# Reading a minibinder interface on a DUF2218 domain-containing protein

An arginine projects from a helix in the middle of this binding site, offering a partner both a charged tip for hydrogen bonds and a hydrocarbon stem to lean on. It belongs to our target, a DUF2218 domain-containing protein, and facing it is an 89-residue minibinder. All structures and binding effects here come from computation, not measurement.

Target sequence: MSGTPSAFPHPAPGETPVDRTAGRARAIGSRADVATTAPARYAKQLIAHLGRKVPFTGDAVTAPATAVIGAATAGIVVGEGVLTLEAAGDDEESVARVEQVLGSHLERFAQREGLTVRWVRDAGAPTATPVPPPEESA

Starting binder: SEEEDRRLLVQIRIVVAQLRTLAREQTITYAMYYRTAGEFERVKGIDEARAAELRQRMRILRRIAREIRQRRAALQVRADELIKRFFAD

Folding the sequences together gives this model.
Amino acid sequence: MSGTPSAFPHPAPGETPVDRTAGRARAIGSRADVATTAPARYAKQLIAHLGRKVPFTGDAVTAPATAVIGAATAGIVVGEGVLTLEAAGDDEESVARVEQVLGSHLERFAQREGLTVRWVRDAGAPTATPVPPPEESA
Amino acid sequence: SEEEDRRLLVQIRIVVAQLRTLAREQTITYAMYYRTAGEFERVKGIDEARAAELRQRMRILRRIAREIRQRRAALQVRADELIKRFFAD
């Protein structure tokens, strides 16, 4: 006689199967490389302004400046003649929120220079998105 | 204000935690649905009592999956509103 399988196999609190996939290539990434003669100045402005709301780790020059915004991670990197903005997360909506926050603030700070932030989503490693169960008549 | 910011941050953390929980529940529910659907296909036409049982489980899992998707959608809207306010200055 076979036992009835449980319809609700939940792991113990703080232990989930999906937690072991941290750092997987399936994370959604987005990047904007903004050409500017003042990348360090804008990075400092972004970190100082947004840093009043969320903690940043890193200074954007010797190490990427990163912060968690909602469920995603913001990144700021200073290069030669370029300011790189990054957004990474596990879902499109969370990444879009970081893109909006970083992009709108930089564009406001750089109004005189007229910078426009253009985001390029990382194609990433292809992963199968789980297909929802088919809807019944509604 | 500092109090409004603190309140918003608490609400954002709550919504984010709820979204993470629902994402895990969705993954589990989808896996259970497709495992059940596979077994249903193997036994239909052979063991009709078990096939009926599996079909009922699939209906329950489909309903749970729909409820999770609806709750996630509402929480995503809430998260958008909260984060916009939190960074609005």
């Amino acid at each position: 006689m076979s036992g009835t399988p449980s319809a609700f196999p939940h792991p113990a609190p703080g232990e989930t199967p999906v937690d072991r996939t941290a750092g997987r290539a399936r994370a959604i990434g987005s990047r904007a490389d903004v050409a500017t003669t003042a990348p360090a100045r804008y990075a400092k402005q972004l970190i100082a302004h947004l840093g009043r709301k969320v903690p940043f780790t890193g200074d954007a020059v010797t190490a990427p400046a990163t912060a968690v915004i909602g469920a995603a991670t913001a990144g700021i990197v200073v290069g030669e003649g370029v300011l790189t903005l990054e957004a990474a997360g596990d879902d499109e909506e969370s990444v879009a929120r970081v893109e909006q926050v970083l992009g709108s603030h930089l564009e406001r700070f750089a109004q005189r220079e007229g910078l426009t932030v253009r985001w390029v989503r990382d194609a990433g490693a292809p992963t199968a998105t789980p297909v929802p169960p088919p809807e019944e008549s509604a | 204000s500092e109090e409004e910011d603190r309140r918003l941050l608490v609400q954002i953390r709550i919504v984010v935690a709820q979204l993470r929980t629902l994402a895990r529940e969705q993954t589990i529910t989808y896996a259970m649905y497709y495992r059940t659907a596979g077994e249903f296909e193997r036994v239909k036409g052979i063991d009709e009592a078990r096939a009926a049982e599996l079909r009922q489980r699939m209906r329950i899992l489909r309903r749970i999956a729909r409820e999770i998707r609806q709750r996630r959608a509402a929480l995503q809207v809430r998260a958008d509103e909260l984060i916009k306010r939190f960074f609005a200055d």

That arginine is the target's R97. The binder's second helix runs past it toward a hydrophobic patch beside the target's K53, while both binder helices meet the target's proline-rich tail, P130 to E136. Each design below is made from the baseline, the best design so far, and compared with it.

## Design 1: D89->H

When introduced into this binder, D89->H is predicted to impair binding severely. D89, the binder's last residue, only grazes the target's H49, R52, K53 and R108, yet the histidine variant cannot be placed reliably on the target. These neighbors are mostly basic, so a negative charge may help even without close contact. D89 stays.

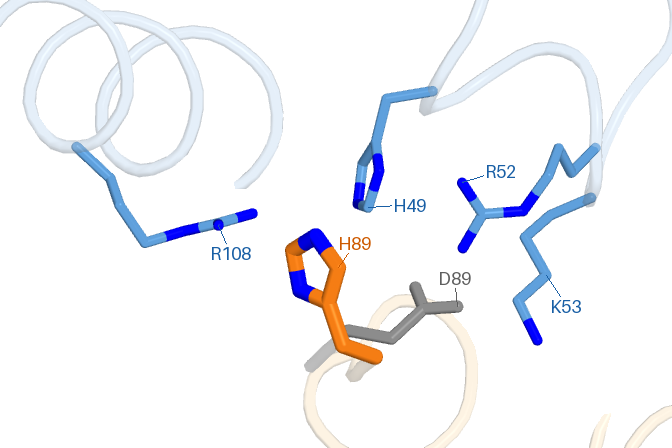
D89->H beside the target's H49, R52, K53 and R108, with the old side chain gray, the new one orange and target residues blue. These views use one predicted model apiece and draw its polar contacts as dashes; the text counts only contacts that most of the models share.

## Design 2: I28->Q + Q76->N + F86->L

When it comes to I28->Q + Q76->N + F86->L, predicted binding gets worse. On the binder's first helix, I28 has no lasting target contact. On the second, Q76 hydrogen bonds to the target's R97 and rests against E93, while F86 lies against K53. The variant has no dependable pose. The shorter asparagine may fall short of R97, but the three effects cannot be separated, and none of the substitutions is kept.

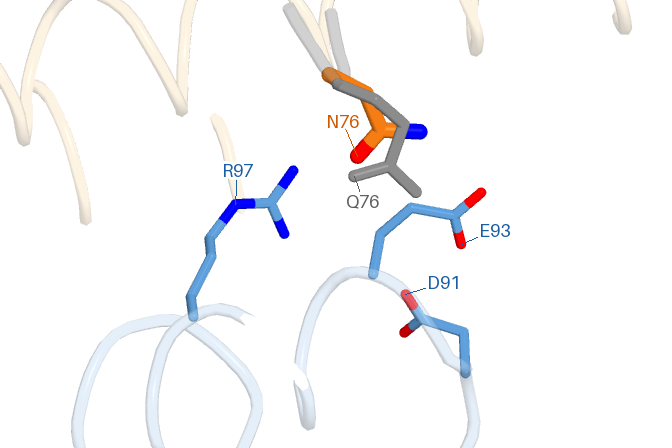
Q76->N, overlaid on the baseline pose, with the target's D91, E93 and R97.

## Design 3: D80->M

For D80->M, the computed verdict is strongly favorable. D80, on the binder's second helix, forms a salt bridge with the target's R97. Methionine instead lies across A96, R97 and Q100. The binder's K84 also comes to rest on Q100, although Q76 loses its backbone hydrogen bond to R97.

An exposed salt bridge competes with water, so covering this surface with a flexible, nonpolar side chain is plausibly worth more. This design becomes the baseline.

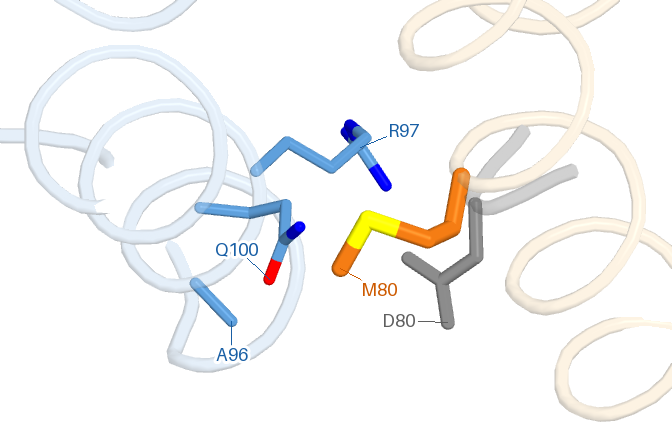
D80->M with the target's A96, R97 and Q100.

## Design 4: Q76->E

Predicted affinity for the Q76->E variant goes down. Glutamate turns the hydrogen bond with the target's R97 into a salt bridge, but also brings negative charge close to the target's D91 and E93. The binder's I83 loses contact with R97 as well. Repulsion probably outweighs the new attraction, and Q76 stays.

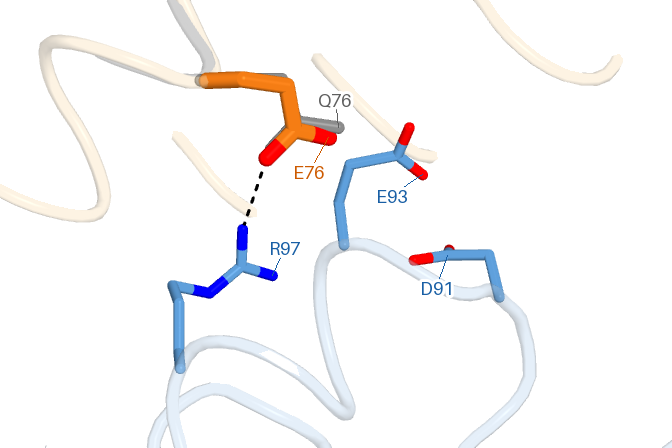
Q76->E among the target's D91, E93 and R97.

## Design 5: A79->L

The model's answer for A79->L is improved binding. Both side chains touch the target's R97 from the binder's second helix, and the larger leucine may cover more of the arginine's stem. Farther away, the binder's R62 gains contact with the target's P134. L79 joins M80 in the baseline.

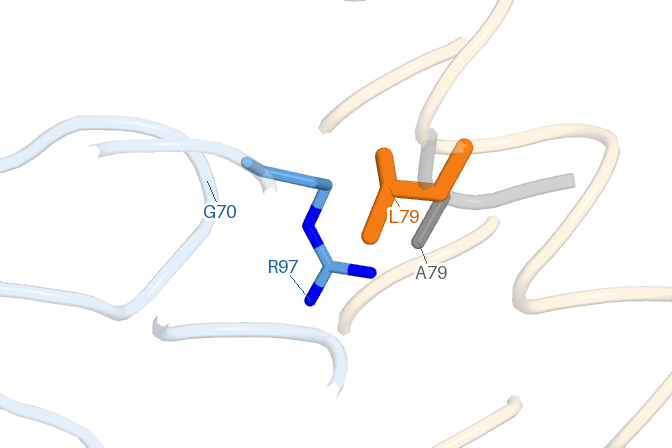
A79->L with the target's G70 and R97.

## Design 6: Y34->F + R62->A + R66->V

In short, Y34->F + R62->A + R66->V leaves predicted binding about level. On the binder's first helix, Y34 hydrogen bonds to the backbone of the target's V131 and P132; phenylalanine lacks the hydroxyl and touches P130 instead. On the second helix, replacing R62 and R66 removes their salt bridges to the target's E136 and E135, respectively, and R62's hydrogen bond to P134.

The pose shifts, and the binder's Y33 meets the target's F8. The tail may simply accept several arrangements. The baseline is unchanged.

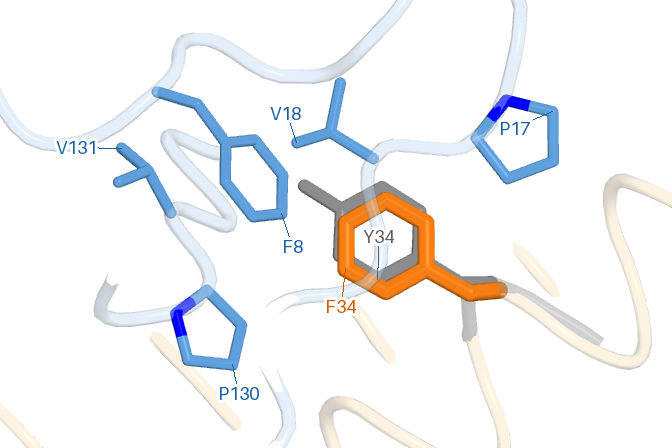
Y34->F, with the old binder overlaid on the new pose, near the target's F8, P130 and V131.

## Design 7: Q76->Y

Introducing Q76->Y sharply impairs predicted binding. In the current baseline, the binder's Q76 hydrogen bonds to both D91 and R97 of the target while touching E93. With tyrosine, no convincing complex emerges. Its rigid ring is probably too bulky to reproduce that polar bridge, so glutamine stays.

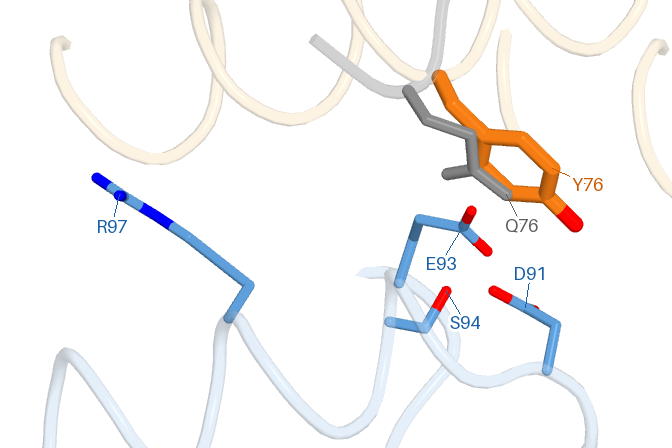
Q76->Y with the target's D91, E93, S94 and R97.

## Design 8: F87->M

With F87->M, modelled binding gets much worse. F87, near the end of the binder's second helix, nestles among the target's L50, K53, V54, I69 and V101, and its backbone hydrogen bonds to H105. Methionine leaves the pose uncertain. It too is hydrophobic, which suggests that this patch needs the breadth and shape of the ring. F87 is retained.

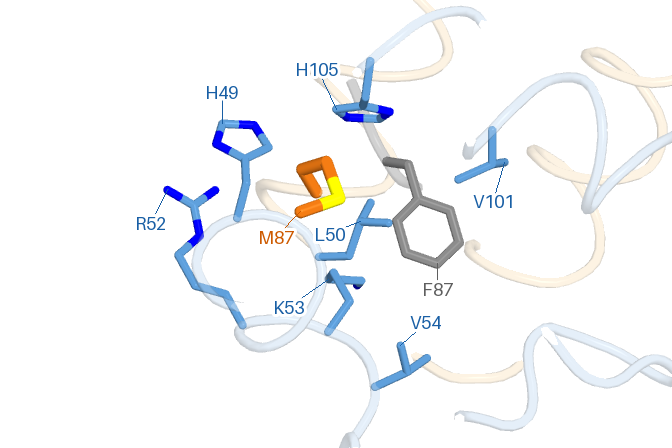
F87->M with the target's L50, K53, V54, V101 and H105.

## Design 9: L79->A + M80->N + I83->F

Looking at L79->A + M80->N + I83->F, the predicted verdict is unfavorable. All three sit on the binder's second helix. A79 still touches the target's R97, N80 trades methionine's broad contact for a hydrogen bond to R97, and F83 reaches G70 and R97 in addition to I69. The binder's Q76 loses its bond to D91, and K84 leaves Q100.

Reduced nonpolar coverage at 79 and 80 is a reasonable suspect, though F83's own effect is unknown. The set is dropped.

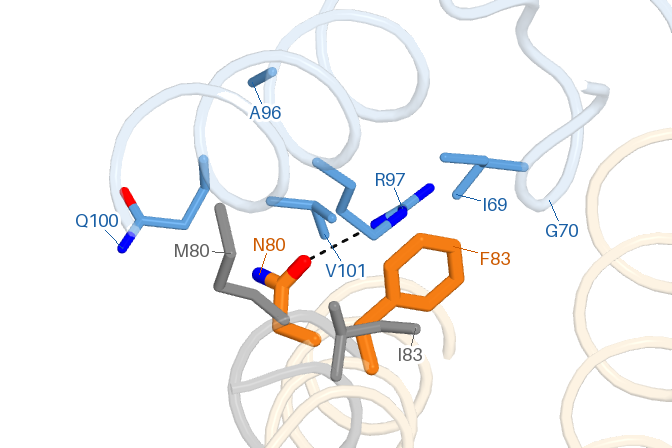
M80->N + I83->F with the target's I69, G70, A96, R97 and Q100.

## Design 10: Q76->I

Predicted affinity for Q76->I falls steeply, and the variant has no trustworthy pose. Isoleucine is close to glutamine in size, but is branched and lacks the amide that links the target's D91 and R97. Polar chemistry therefore seems to matter here along with fit. The binder keeps Q76.

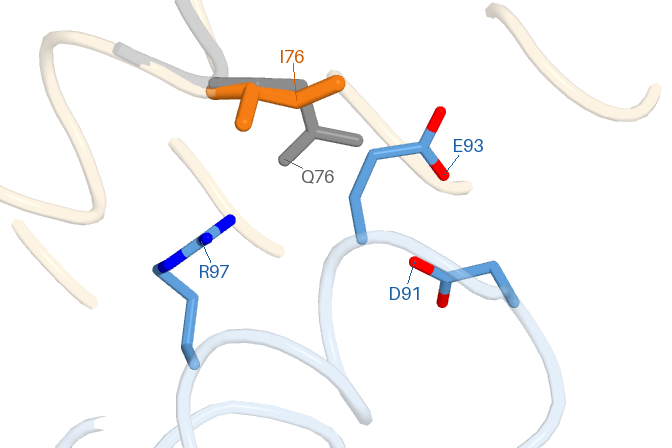
Q76->I with the target's D91, E93 and R97.

## Design 11: R20->K

For R20->K, the model returns essentially unaltered binding. Neither side chain makes a persistent target contact from this spot on the binder's first helix, and the positive charge is preserved. The baseline stands.

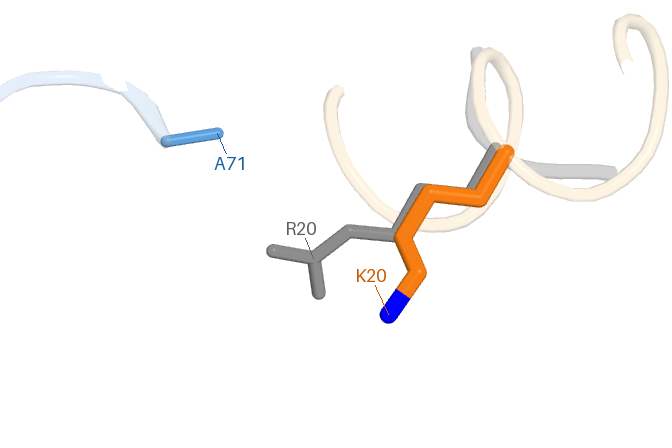
R20->K with the target's A71.

## Design 12: R35->A

The upshot for R35->A is no real movement in predicted binding. R35, on the binder's first helix, only brushes the target's P9, and alanine has no steady partner. There is apparently little to lose, and the substitution is not carried forward.

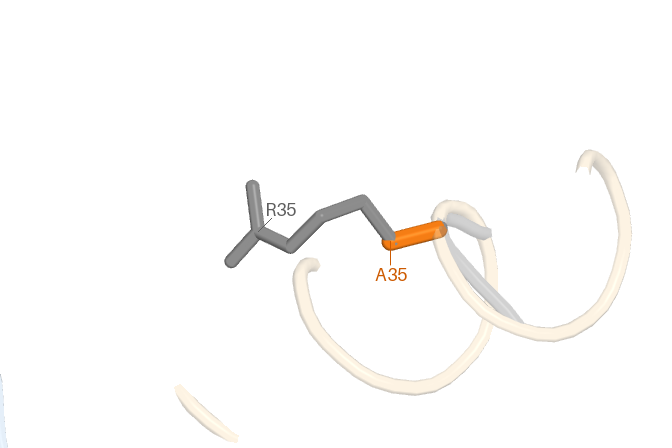
R35->A, with the old binder overlaid on the new pose and no target residue near enough to draw.

## Design 13: R69->Y

Placed in this binder, R69->Y has little effect on predicted binding. R69, on the second helix, touches the target's P132 and forms a salt bridge with E135. Tyrosine instead lies along P130, V131 and P132, as aromatic rings often do with prolines. The binder's Y30 gains a hydrogen bond to the V131 backbone while Y34 loses its own. Gains and losses seem to cancel, and R69 stays.

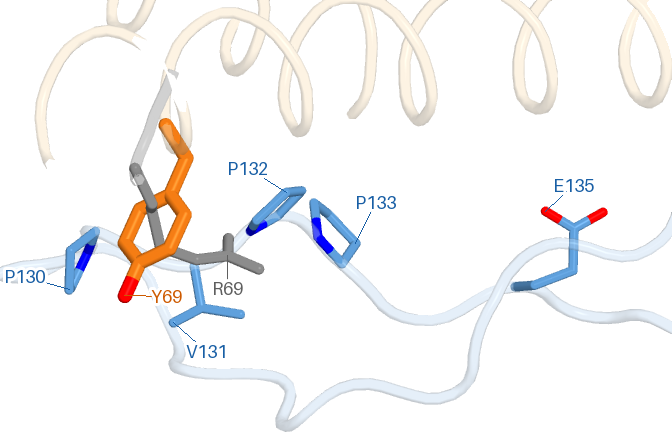
R69->Y along the target's P130, V131, P132, P133 and E135.

## Design 14: F86->Y

As for F86->Y, computed binding gets worse. Tyrosine preserves this binder position's packing and backbone hydrogen bond with the target's K53, and even adds a bond to that lysine's backbone. The contacts do not explain the decline. The baseline is unchanged.

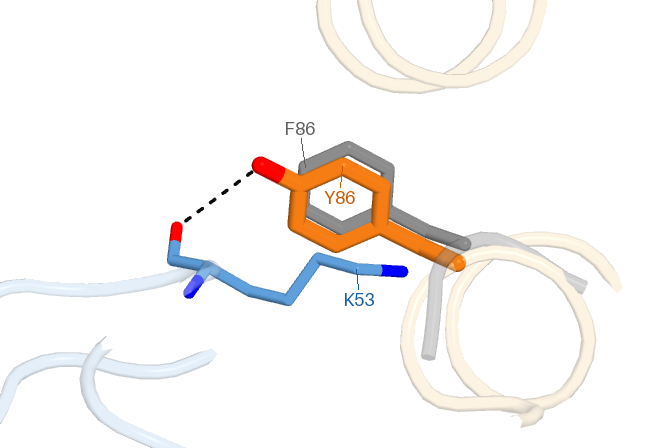
F86->Y beside the target's K53, with the old binder overlaid on the new pose.

## Design 15: V16->N

The modelled verdict on V16->N is unfavorable. V16, on the binder's first helix, sits against the target's loop residues G70 and A71, whereas asparagine hardly reaches G70. The binder's Q76 also loses D91, and I83 loses I69. A compact nonpolar side chain likely suits these small residues better than an amide needing hydrogen bond partners. V16 stays.

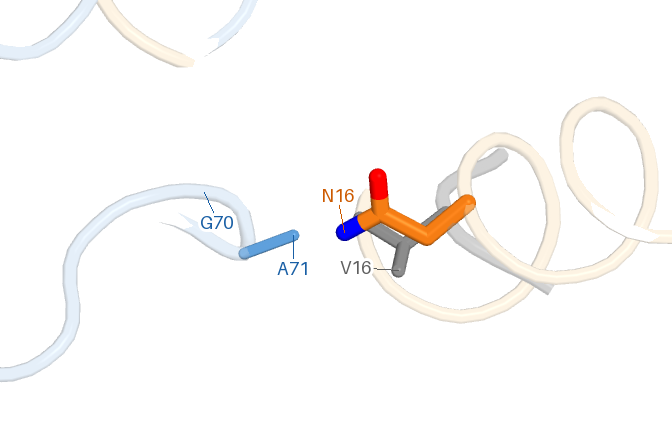
V16->N with the target's G70 and A71.

## Design 16: D5->L

Expected affinity for D5->L drops sharply. D5, early in the binder's first helix, lies against the target's K53 and forms a salt bridge with it. Leucine cannot pair with that charge, and the variant finds no reliable placement. As with D89, an acid near this basic region appears valuable, and D5 is kept.

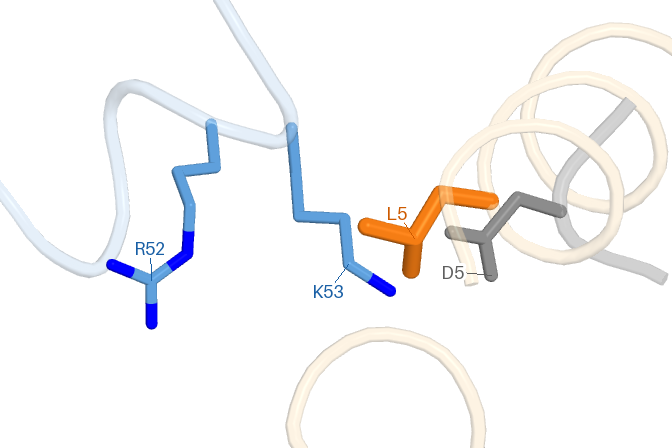
D5->L, overlaid on the baseline pose, with the target's R52 and K53.

## Design 17: M80->Y

The model reports impaired binding for M80->Y. Tyrosine still touches the target's R97 and Q100 but misses A96. At the tail, the binder's R59 gains a salt bridge to E136 and Y34 loses its packing against V131. A stiff ring may follow the target helix less closely than methionine does. Tyrosine is not adopted.

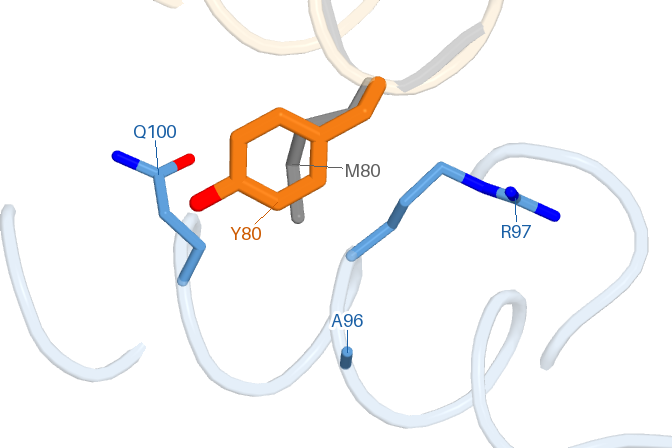
M80->Y with the target's A96, R97 and Q100.

## Design 18: Y34->L

In brief, Y34->L leaves predicted binding about where it is. Leucine gives up tyrosine's hydrogen bonds to the target's V131 and P132 and finds no stable contact. The pose shifts, with the binder's Y33 and A65 meeting P132 as other tail contacts lapse. Rearrangement again seems to compensate, and the baseline keeps Y34.

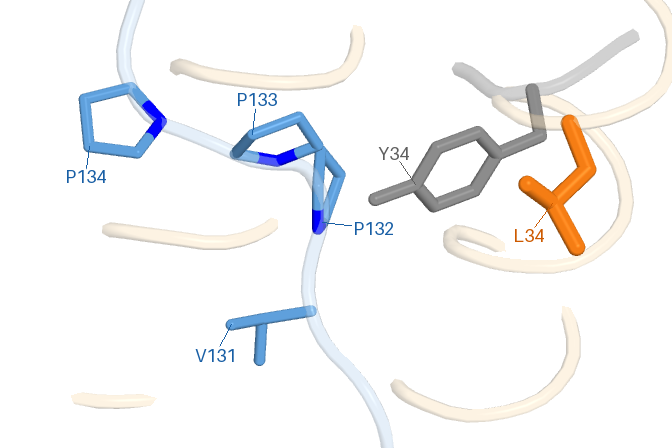
Y34->L with the target's V131, P132, P133 and P134.

## Design 19: M80->T + K84->M + F86->L

Introduced together, M80->T + K84->M + F86->L improve predicted binding. On the binder's second helix, T80 gives up the target's A96 and Q100 but both touches R97 and hydrogen bonds to it. M84 covers R97 and Q100, where lysine reaches only Q100, and L86 preserves phenylalanine's contacts with K53. The binder's Q76 and D89 gain backbone hydrogen bonds to R97 and H105, respectively.

M84 may take over the nonpolar role of M80, but no single substitution can be credited. All three are kept.

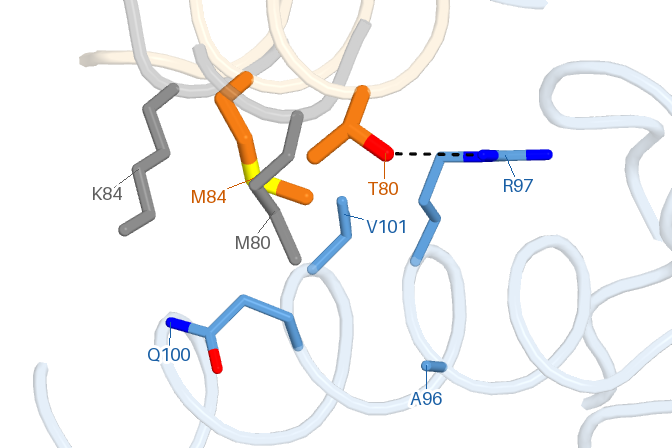
M80->T + K84->M with the target's A96, R97, Q100 and V101.

## What this target wants from a binder

Design 19 is the best overall and is predicted to bind far better than the start. It carries A79->L + D80->T + K84->M + F86->L.

Final binder: SEEEDRRLLVQIRIVVAQLRTLAREQTITYAMYYRTAGEFERVKGIDEARAAELRQRMRILRRIAREIRQRRAALQVRLTELIMRLFAD

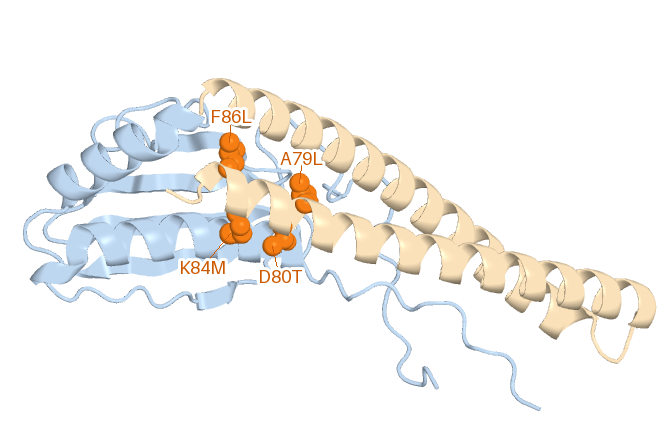
The final complex, with the target pale blue, the binder pale orange and side chains that differ from the start as orange spheres.

The predictions favor surrounding the target's R97 and Q100 with uncharged, largely nonpolar side chains: leucine at binder position 79, with either methionine at 80 or the combination of T80, M84 and L86. They favor glutamine at 76 to link the target's D91 and R97, phenylalanine at 87 for the hydrophobic patch, valine at 16 against G70 and A71, and aspartates at 5 and 89 near the basic region around K53.

Binder positions 34, 62, 66 and 69, which face the tail, tolerate the substitutions tried, as do 20 and 35. The predictions argue against an acidic, aromatic or branched nonpolar residue at 76, aspartate at 80, tyrosine at 80 or 86, methionine at 87, asparagine at 16, and giving up the acid at either 5 or 89.